# Tuning a nanobody against a phytocyanin domain

The starting design is a 118-residue nanobody with no well-defined position on its target, a phytocyanin domain-containing protein from the BOP clade of grasses. All structures and binding effects described here are computed predictions, not laboratory measurements.

Target sequence: MWRCLCMSMLFKYSPSAHNVVAVNAAGYKSCSAPRGAKVYKSGSDRVTLARGTNYFICSFPGHCQAGMKIAVTAA

Starting nanobody: QVQLQESGGGLVQAGGSLRLSCAASGTLFGILLMGWYRQAPGKEREFVATILSSGRTYYADSVKGRFTISRDNAKNTVYLQMNSLKPEDTAVYYCAVVDRGRPGDPYWGQGTQVTVSS

Residues are numbered sequentially along each chain, without an antibody numbering scheme. The mutations fall in the nanobody's binding loops, CDR1, CDR2 and CDR3. Each variant is built from and compared with the parent sequence, meaning the best design up to that point.

## L32R and L52G

What happens when CDR1's Leu32 becomes arginine and CDR2's Leu52 becomes glycine?

Result: The pair is predicted to impair binding. One hydrophobic side chain gives way to a charge and another disappears. Neither design has a reliable placement on the target, so contacts cannot explain the difference.

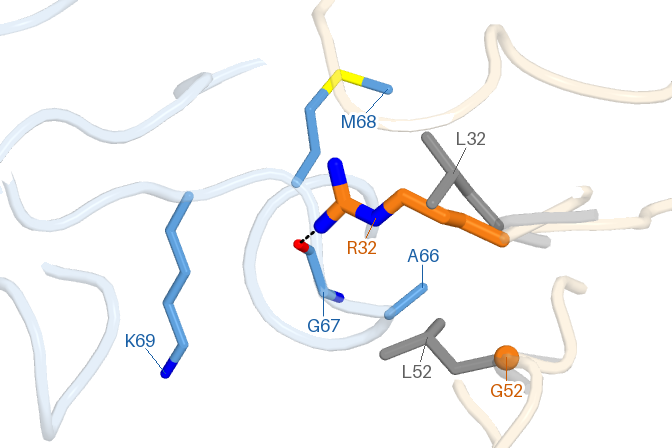
L52G and L32R near target Ala66, Gly67, Met68 and Lys69, with the old binder overlaid on the new pose, old side chains gray, new ones orange and target residues blue. These views use one predicted model apiece and draw its polar contacts as dashes; the description keeps to bonds found in a majority of the models.

## L33F and G104L

How does the nanobody respond to phenylalanine at CDR1 position 33 and leucine at CDR3 position 104?

Result: The mutations are predicted to be neutral. Both add hydrophobic bulk, but the binding orientation remains uncertain, and the parent sequence is kept.

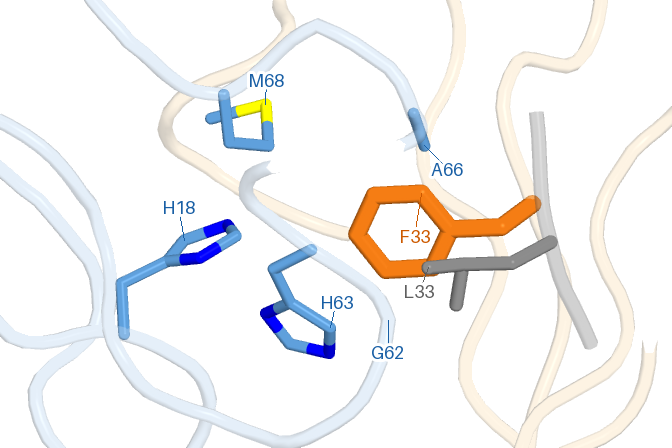
L33F beside target His18, Gly62, His63, Ala66 and Met68.

## Y58G and P106Y

What if CDR2's Tyr58 shrinks to glycine while CDR3's Pro106 becomes tyrosine?

Result: The calculation disfavors this variant. Adding glycine and removing proline both free up the backbone, although with no dependable complex the cause is unknown.

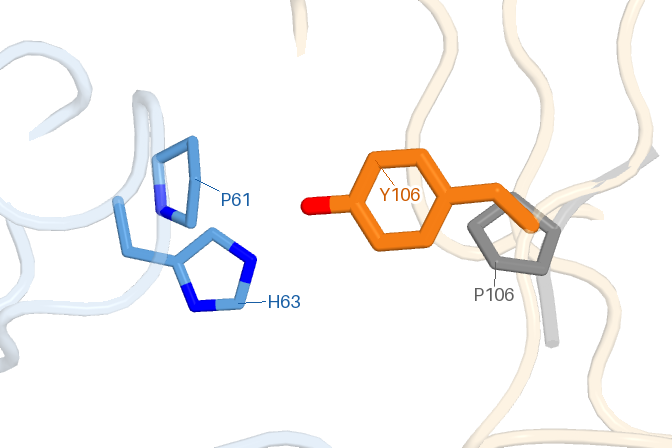
P106Y near target Pro61 and His63, with the old binder overlaid on the new pose.

## L52F and G104V

Does phenylalanine at CDR2 position 52 suit the target when paired with valine at CDR3 position 104?

Result: This is a poorer predicted binder. An aromatic ring replaces leucine and a branched residue replaces flexible glycine, without a clear interface emerging.

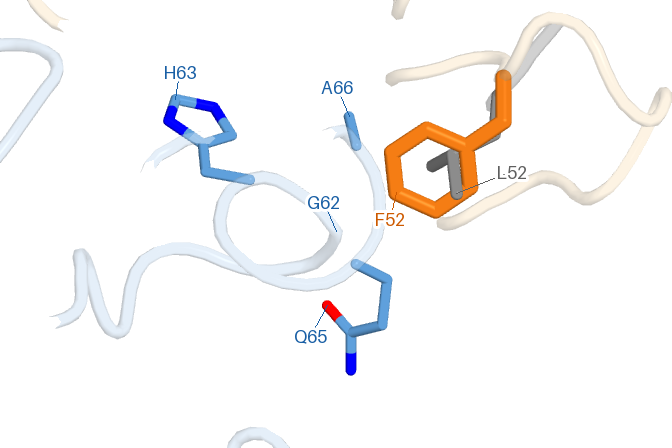
L52F alongside target Gly62, His63, Gln65 and Ala66.

## L32F and T50I

What comes of changing CDR1's Leu32 to phenylalanine and CDR2's Thr50 to isoleucine?

Result: Binding is predicted to weaken. Position 32 gains a ring, while position 50 keeps its branching but loses its hydroxyl. The nanobody's placement is still unresolved.

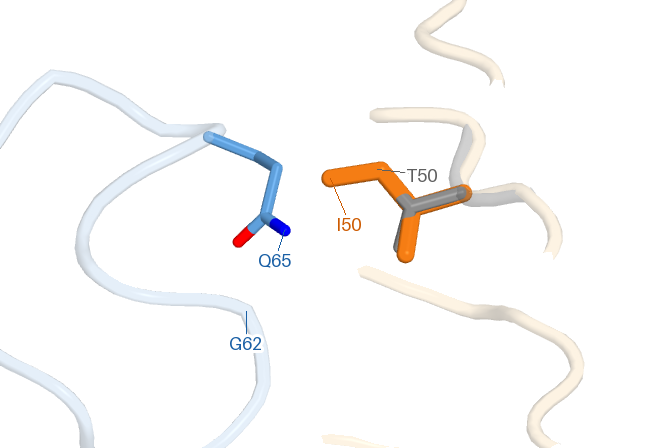
T50I near target Gly62 and Gln65, with the old binder superimposed on the new pose.

## L33V and Y58T

How do smaller side chains fare, with valine at CDR1 position 33 and threonine at CDR2 position 58?

Result: Together they are predicted to be deleterious. Both have less reach than the residues they replace, but there are no trustworthy contacts to compare.

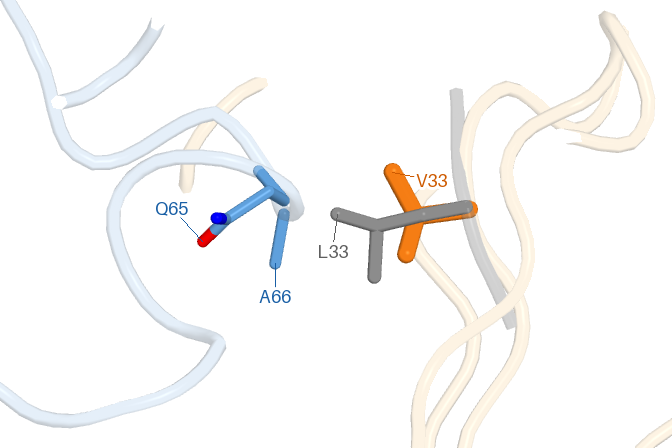
L33V near target Gln65 and Ala66, with the old binder overlaid on the new pose.

## L52N and P106Q

What if CDR2's Leu52 and CDR3's Pro106 become the polar amides asparagine and glutamine?

Result: The variant is disfavored by the calculation. Amides are costly to bury without hydrogen-bond partners, though the geometry is too uncertain to say whether that applies here.

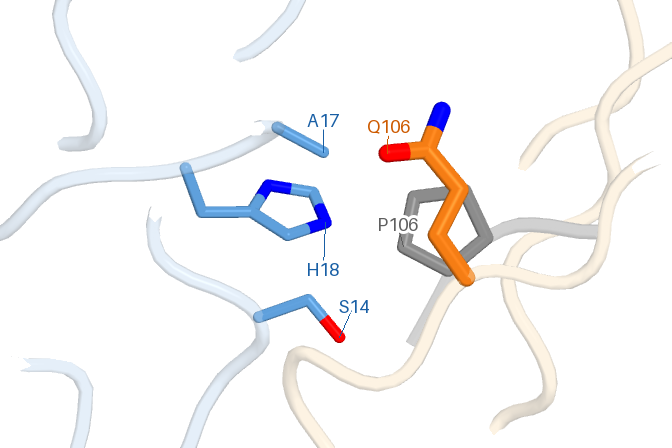
P106Q beside target Ser14, Ala17 and His18.

## Y58D and P103N

What is the effect of aspartate at CDR2 position 58 with asparagine at CDR3 position 103?

Result: These mutations are predicted to weaken binding. A broad ring becomes a short acid and CDR3 loses a rigid proline, and the nanobody again finds no definite site.

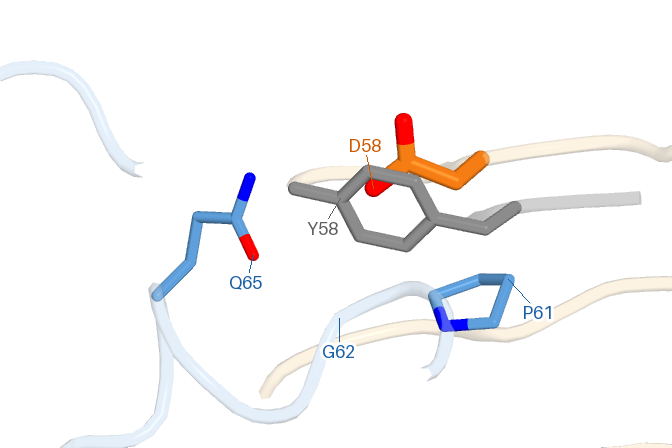
Y58D with target Pro61, Gly62 and Gln65.

## Y58H and D105E

Do milder swaps matter, such as histidine for CDR2's Tyr58 and glutamate for CDR3's Asp105?

Result: They are predicted to impair binding. The variant keeps a ring at one position and a negative charge at the other, and its poorly defined complex offers no explanation.

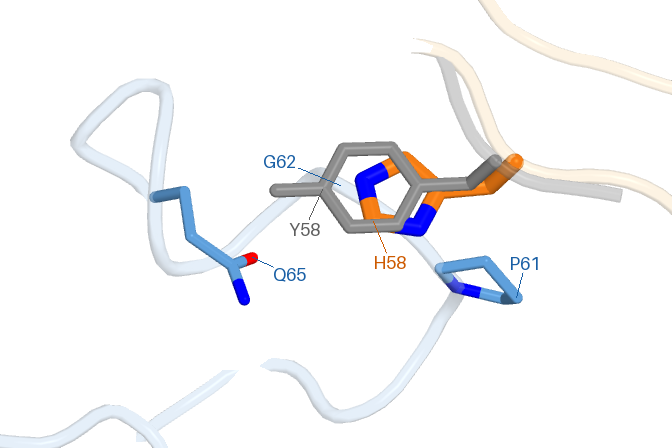
Y58H next to target Pro61, Gly62 and Gln65.

## L32W and T50S

What happens when CDR1's Leu32 grows to tryptophan and CDR2's Thr50 shrinks to serine?

Result: The outcome is a poorer predicted binder. Without a settled orientation, neither the added rings nor the missing methyl group can be tied to a contact.

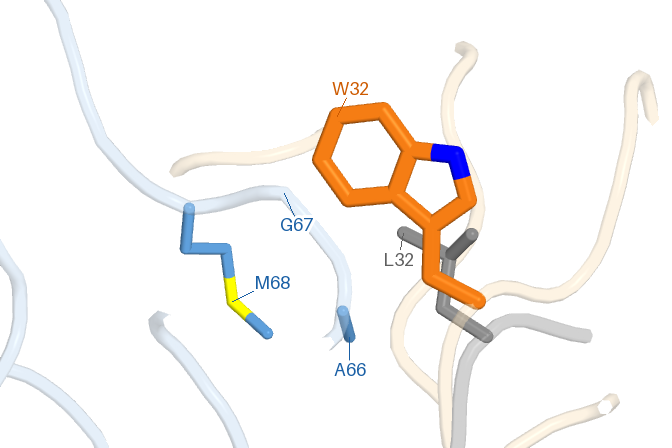
L32W near target Ala66, Gly67 and Met68.

## T50Y and Y58M

How does CDR2 take to gaining a tyrosine at position 50 while its Tyr58 becomes methionine?

Result: The exchange is predicted to be deleterious. It relocates aromatic bulk within the loop, but where that loop meets the target remains unclear.

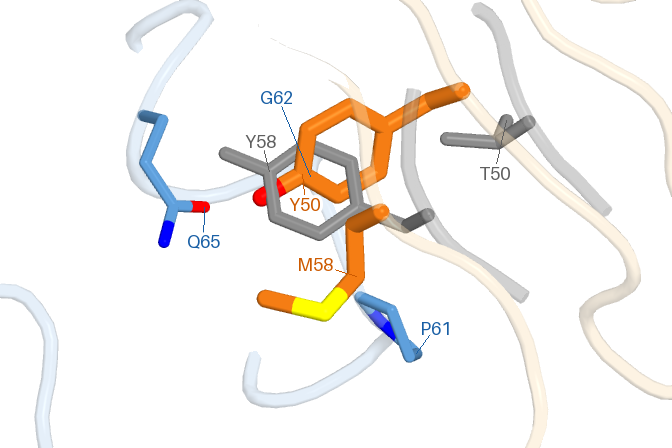
T50Y and Y58M with target Pro61, Gly62 and Gln65.

## L33Y and G101N

What do tyrosine at CDR1 position 33 and asparagine at CDR3 position 101 bring?

Result: The calculation disfavors them. Both side chains can form hydrogen bonds, but no partners can be reliably assigned. The starting design is still the parent sequence.

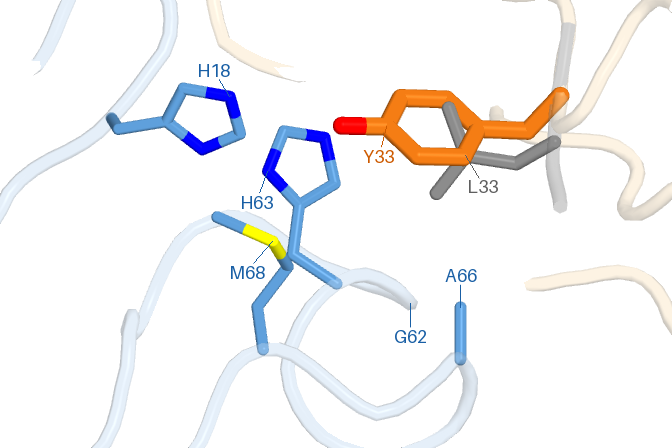
L33Y among target His18, Gly62, His63, Ala66 and Met68.

## Y58W and P106V

What if CDR2's Tyr58 becomes tryptophan and CDR3's Pro106 becomes valine?

Result: The pair is predicted to improve binding, and this variant becomes the parent sequence. Where the old residues had no assignable contacts, there is now a defined interface. Binder Trp58 lies against target Pro61, Gly62 and Gln65, where a loop runs into a helix. Binder Val106 meets target Ala17 and His18 on a second loop.

Proline's ring and the exposed backbone at glycine make a plausible resting place for a broad indole, while valine offers a compact nonpolar partner for alanine. Because the mutations arrive together, neither can take the credit alone.

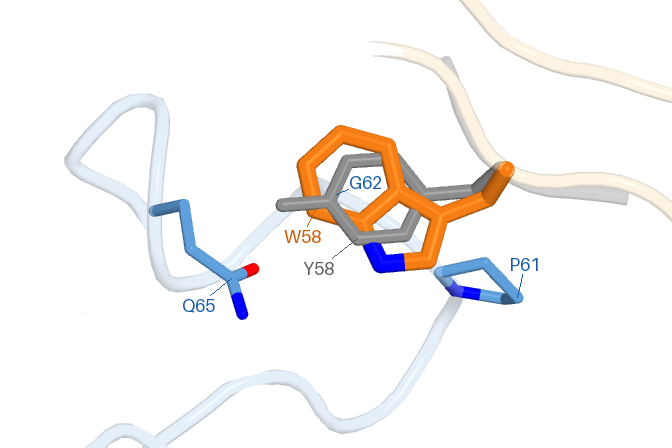
Y58W beside target Pro61, Gly62 and Gln65.

## L32Y and W58Y

What follows from returning CDR2's Trp58 to tyrosine while CDR1's Leu32 also becomes tyrosine?

Result: This combination is predicted to weaken binding and is set aside. In the parent, Leu32 only grazes target Ala66, while Trp58 covers target Pro61, Gly62 and Gln65. The variant loses its defined placement despite keeping Val106. That suggests the larger ring matters, although L32Y could also be responsible.

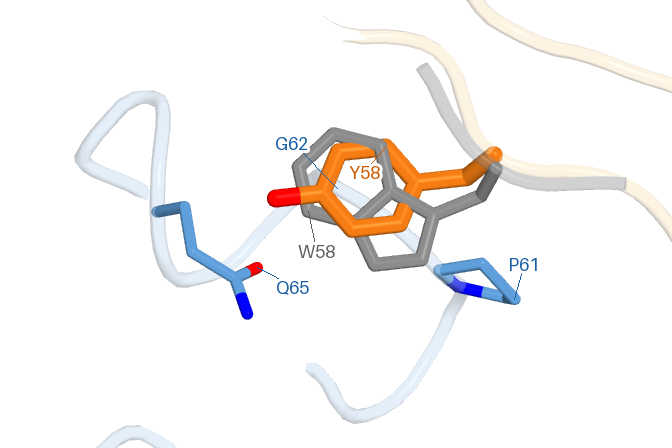
W58Y with target Pro61, Gly62 and Gln65.

## R56F and D105P

What happens when two charges go, with phenylalanine replacing CDR2's Arg56 and proline replacing CDR3's Asp105?

Result: The variant is a poorer predicted binder, so the parent sequence stands. Binder Arg56 had only brushed target Gln65, and binder Asp105 made similarly light contact with target Ser14 and His18, yet the whole complex now becomes uncertain. Such faint contacts explain little, though proline may distort CDR3 next to Val106.

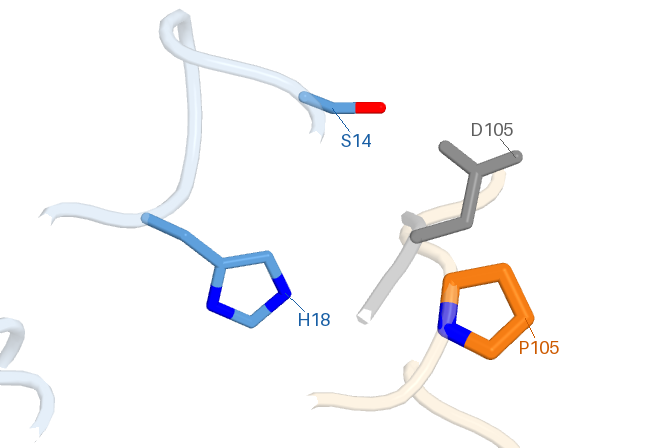
D105P near target Ser14 and His18, with the variant overlaid on the earlier design's pose.

## L33I and L52I

Does side-chain shape matter when CDR1's Leu33 and CDR2's Leu52 both become isoleucine?

Result: The change is predicted to strengthen binding greatly, and both mutations enter the parent sequence. Binder Leu33 rested against target His63 and Met68, whereas Ile33 contacts His63 and Ala66. Binder Ile52 keeps leucine's contacts with target Gly62 and Gln65 and adds Ala66.

CDR3 adjusts too. Its Pro103 takes over from its Val98 against target Met68, and its Val106 now also reaches target Ser14. Isoleucine has the same atoms as leucine but branches closer to the backbone, so the gain probably reflects a closer fit around the target's small Ala66. The two contributions cannot be separated.

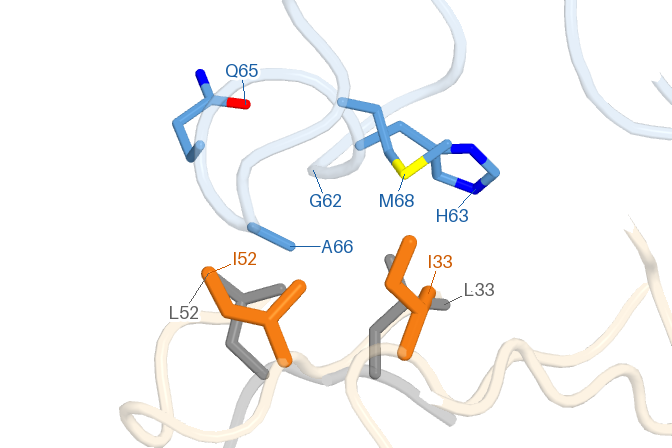
L33I and L52I with target Gly62, His63, Gln65, Ala66 and Met68.

## I33S and G104L

What if CDR1's Ile33 becomes serine and CDR3's Gly104 becomes leucine?

Result: The calculation strongly disfavors this variant, and it is dropped. Where binder Ile33 sat against target His63 and Ala66, Ser33 only skims His63 and Met68. Binder Gly104 made a backbone-to-backbone hydrogen bond with target Ser14, but Leu104 leans on target Phe11 instead. Target Met68 also switches from binder Pro103 back to Val98.

The new hydrophobic contact apparently cannot make up for the lost packing and hydrogen bond. G104L was part of a neutral pair earlier, but that parent had no defined interface to disturb.

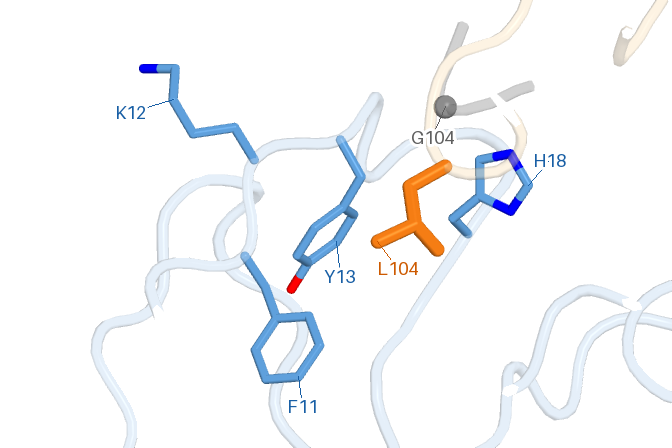
G104L near target Phe11, Lys12, Tyr13 and His18.

## S54D and D105Q

What is the effect of relocating a negative charge, with aspartate at CDR2 position 54 and glutamine at CDR3 position 105?

Result: The pair is predicted to be beneficial and is carried forward. Binder position 54 has no consistent target contact as either serine or aspartate. Binder Asp105 lightly touched target Ser14 and His18, and Gln105 retains only the faint Ser14 contact.

The gain in contact lies elsewhere, as binder Arg56 settles against target Gln65. The nearby Asp54 might help orient that arginine, but the mutated residues' own contacts do not explain the result.

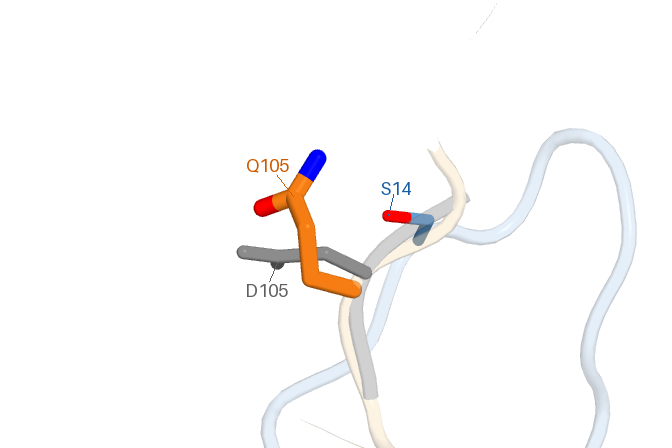
D105Q beside target Ser14.

## L32M and I52F

How do methionine at CDR1 position 32 and phenylalanine at CDR2 position 52 fare?

Result: They are predicted to impair binding severely, leaving the parent sequence unchanged. Binder Leu32 had only glancing contact with target Ala66 and Met68, while Ile52 fitted against target Gly62, Gln65 and Ala66. The variant can no longer be placed reliably. A phenyl ring may be too bulky here, in keeping with the earlier L52F variant, though both carried a second mutation.

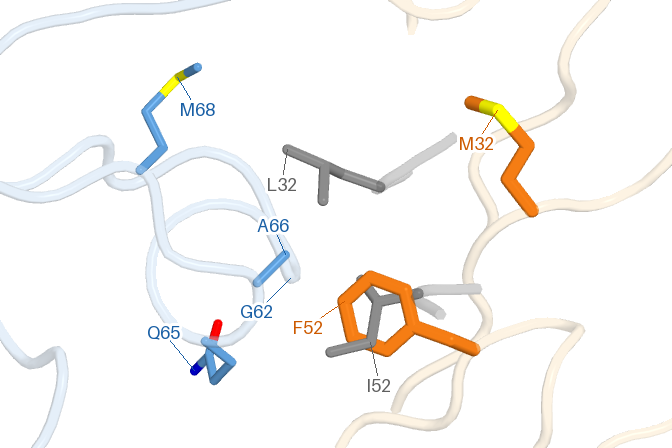
I52F and L32M with target Gly62, Gln65, Ala66 and Met68.

## The final design

The best design combines L33I, L52I, S54D, Y58W, D105Q and P106V. It is a far better predicted binder than the start, with a confidently modelled interface.

Final nanobody: QVQLQESGGGLVQAGGSLRLSCAASGTLFGILIMGWYRQAPGKEREFVATIISDGRTWYADSVKGRFTISRDNAKNTVYLQMNSLKPEDTAVYYCAVVDRGRPGQVYWGQGTQVTVSS

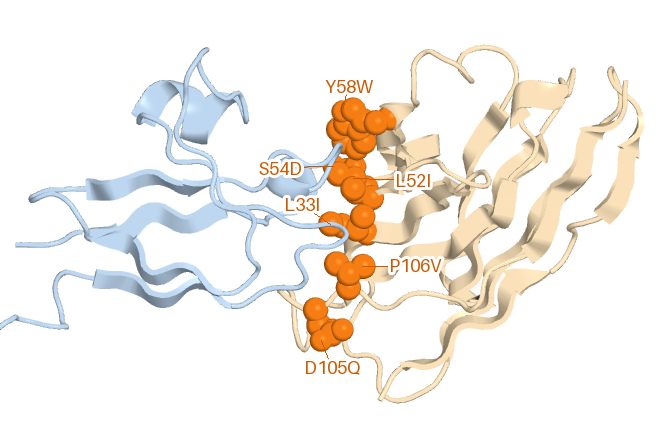
The whole final complex, with the target pale blue, the binder pale orange and side chains that differ from the start as orange spheres.

## What this target wants from a binder

The predictions favor a binder that spans two patches. The first, from target Phe60 to Met68, takes closely fitted, mostly nonpolar side chains. Binder Ile33 and Ile52 share target Ala66, and the broad ring of binder Trp58 covers target Pro61, Gly62 and Gln65. Unchanged binder residues complete the patch, with Tyr37 against target Phe60, Phe47 and Thr50 against target Pro61, and Arg56 against target Gln65.

The second patch, the target loop from Ser14 to His18, adds hydrogen bonds. The binder's backbone bonds to target His18 through Pro103 and to target Ser14 through Gly104 and Val106, while framework Trp108 bonds to target Ser16. The favored CDR3 has proline at 103, which also contacts target Met68, glycine at 104 and a compact hydrophobe at 106. At the binder's periphery, Asp54 and Gln105 are favored as a pair.

Every variant changed two residues, so advice on single positions is an inference. With that limit, the predictions argue against aromatic, polar or missing side chains at binder position 52, anything smaller than tryptophan at 58, serine at 33, and CDR3 changes likely to disturb its backbone hydrogen bonds. They favor a matching shape over simply adding hydrophobic bulk.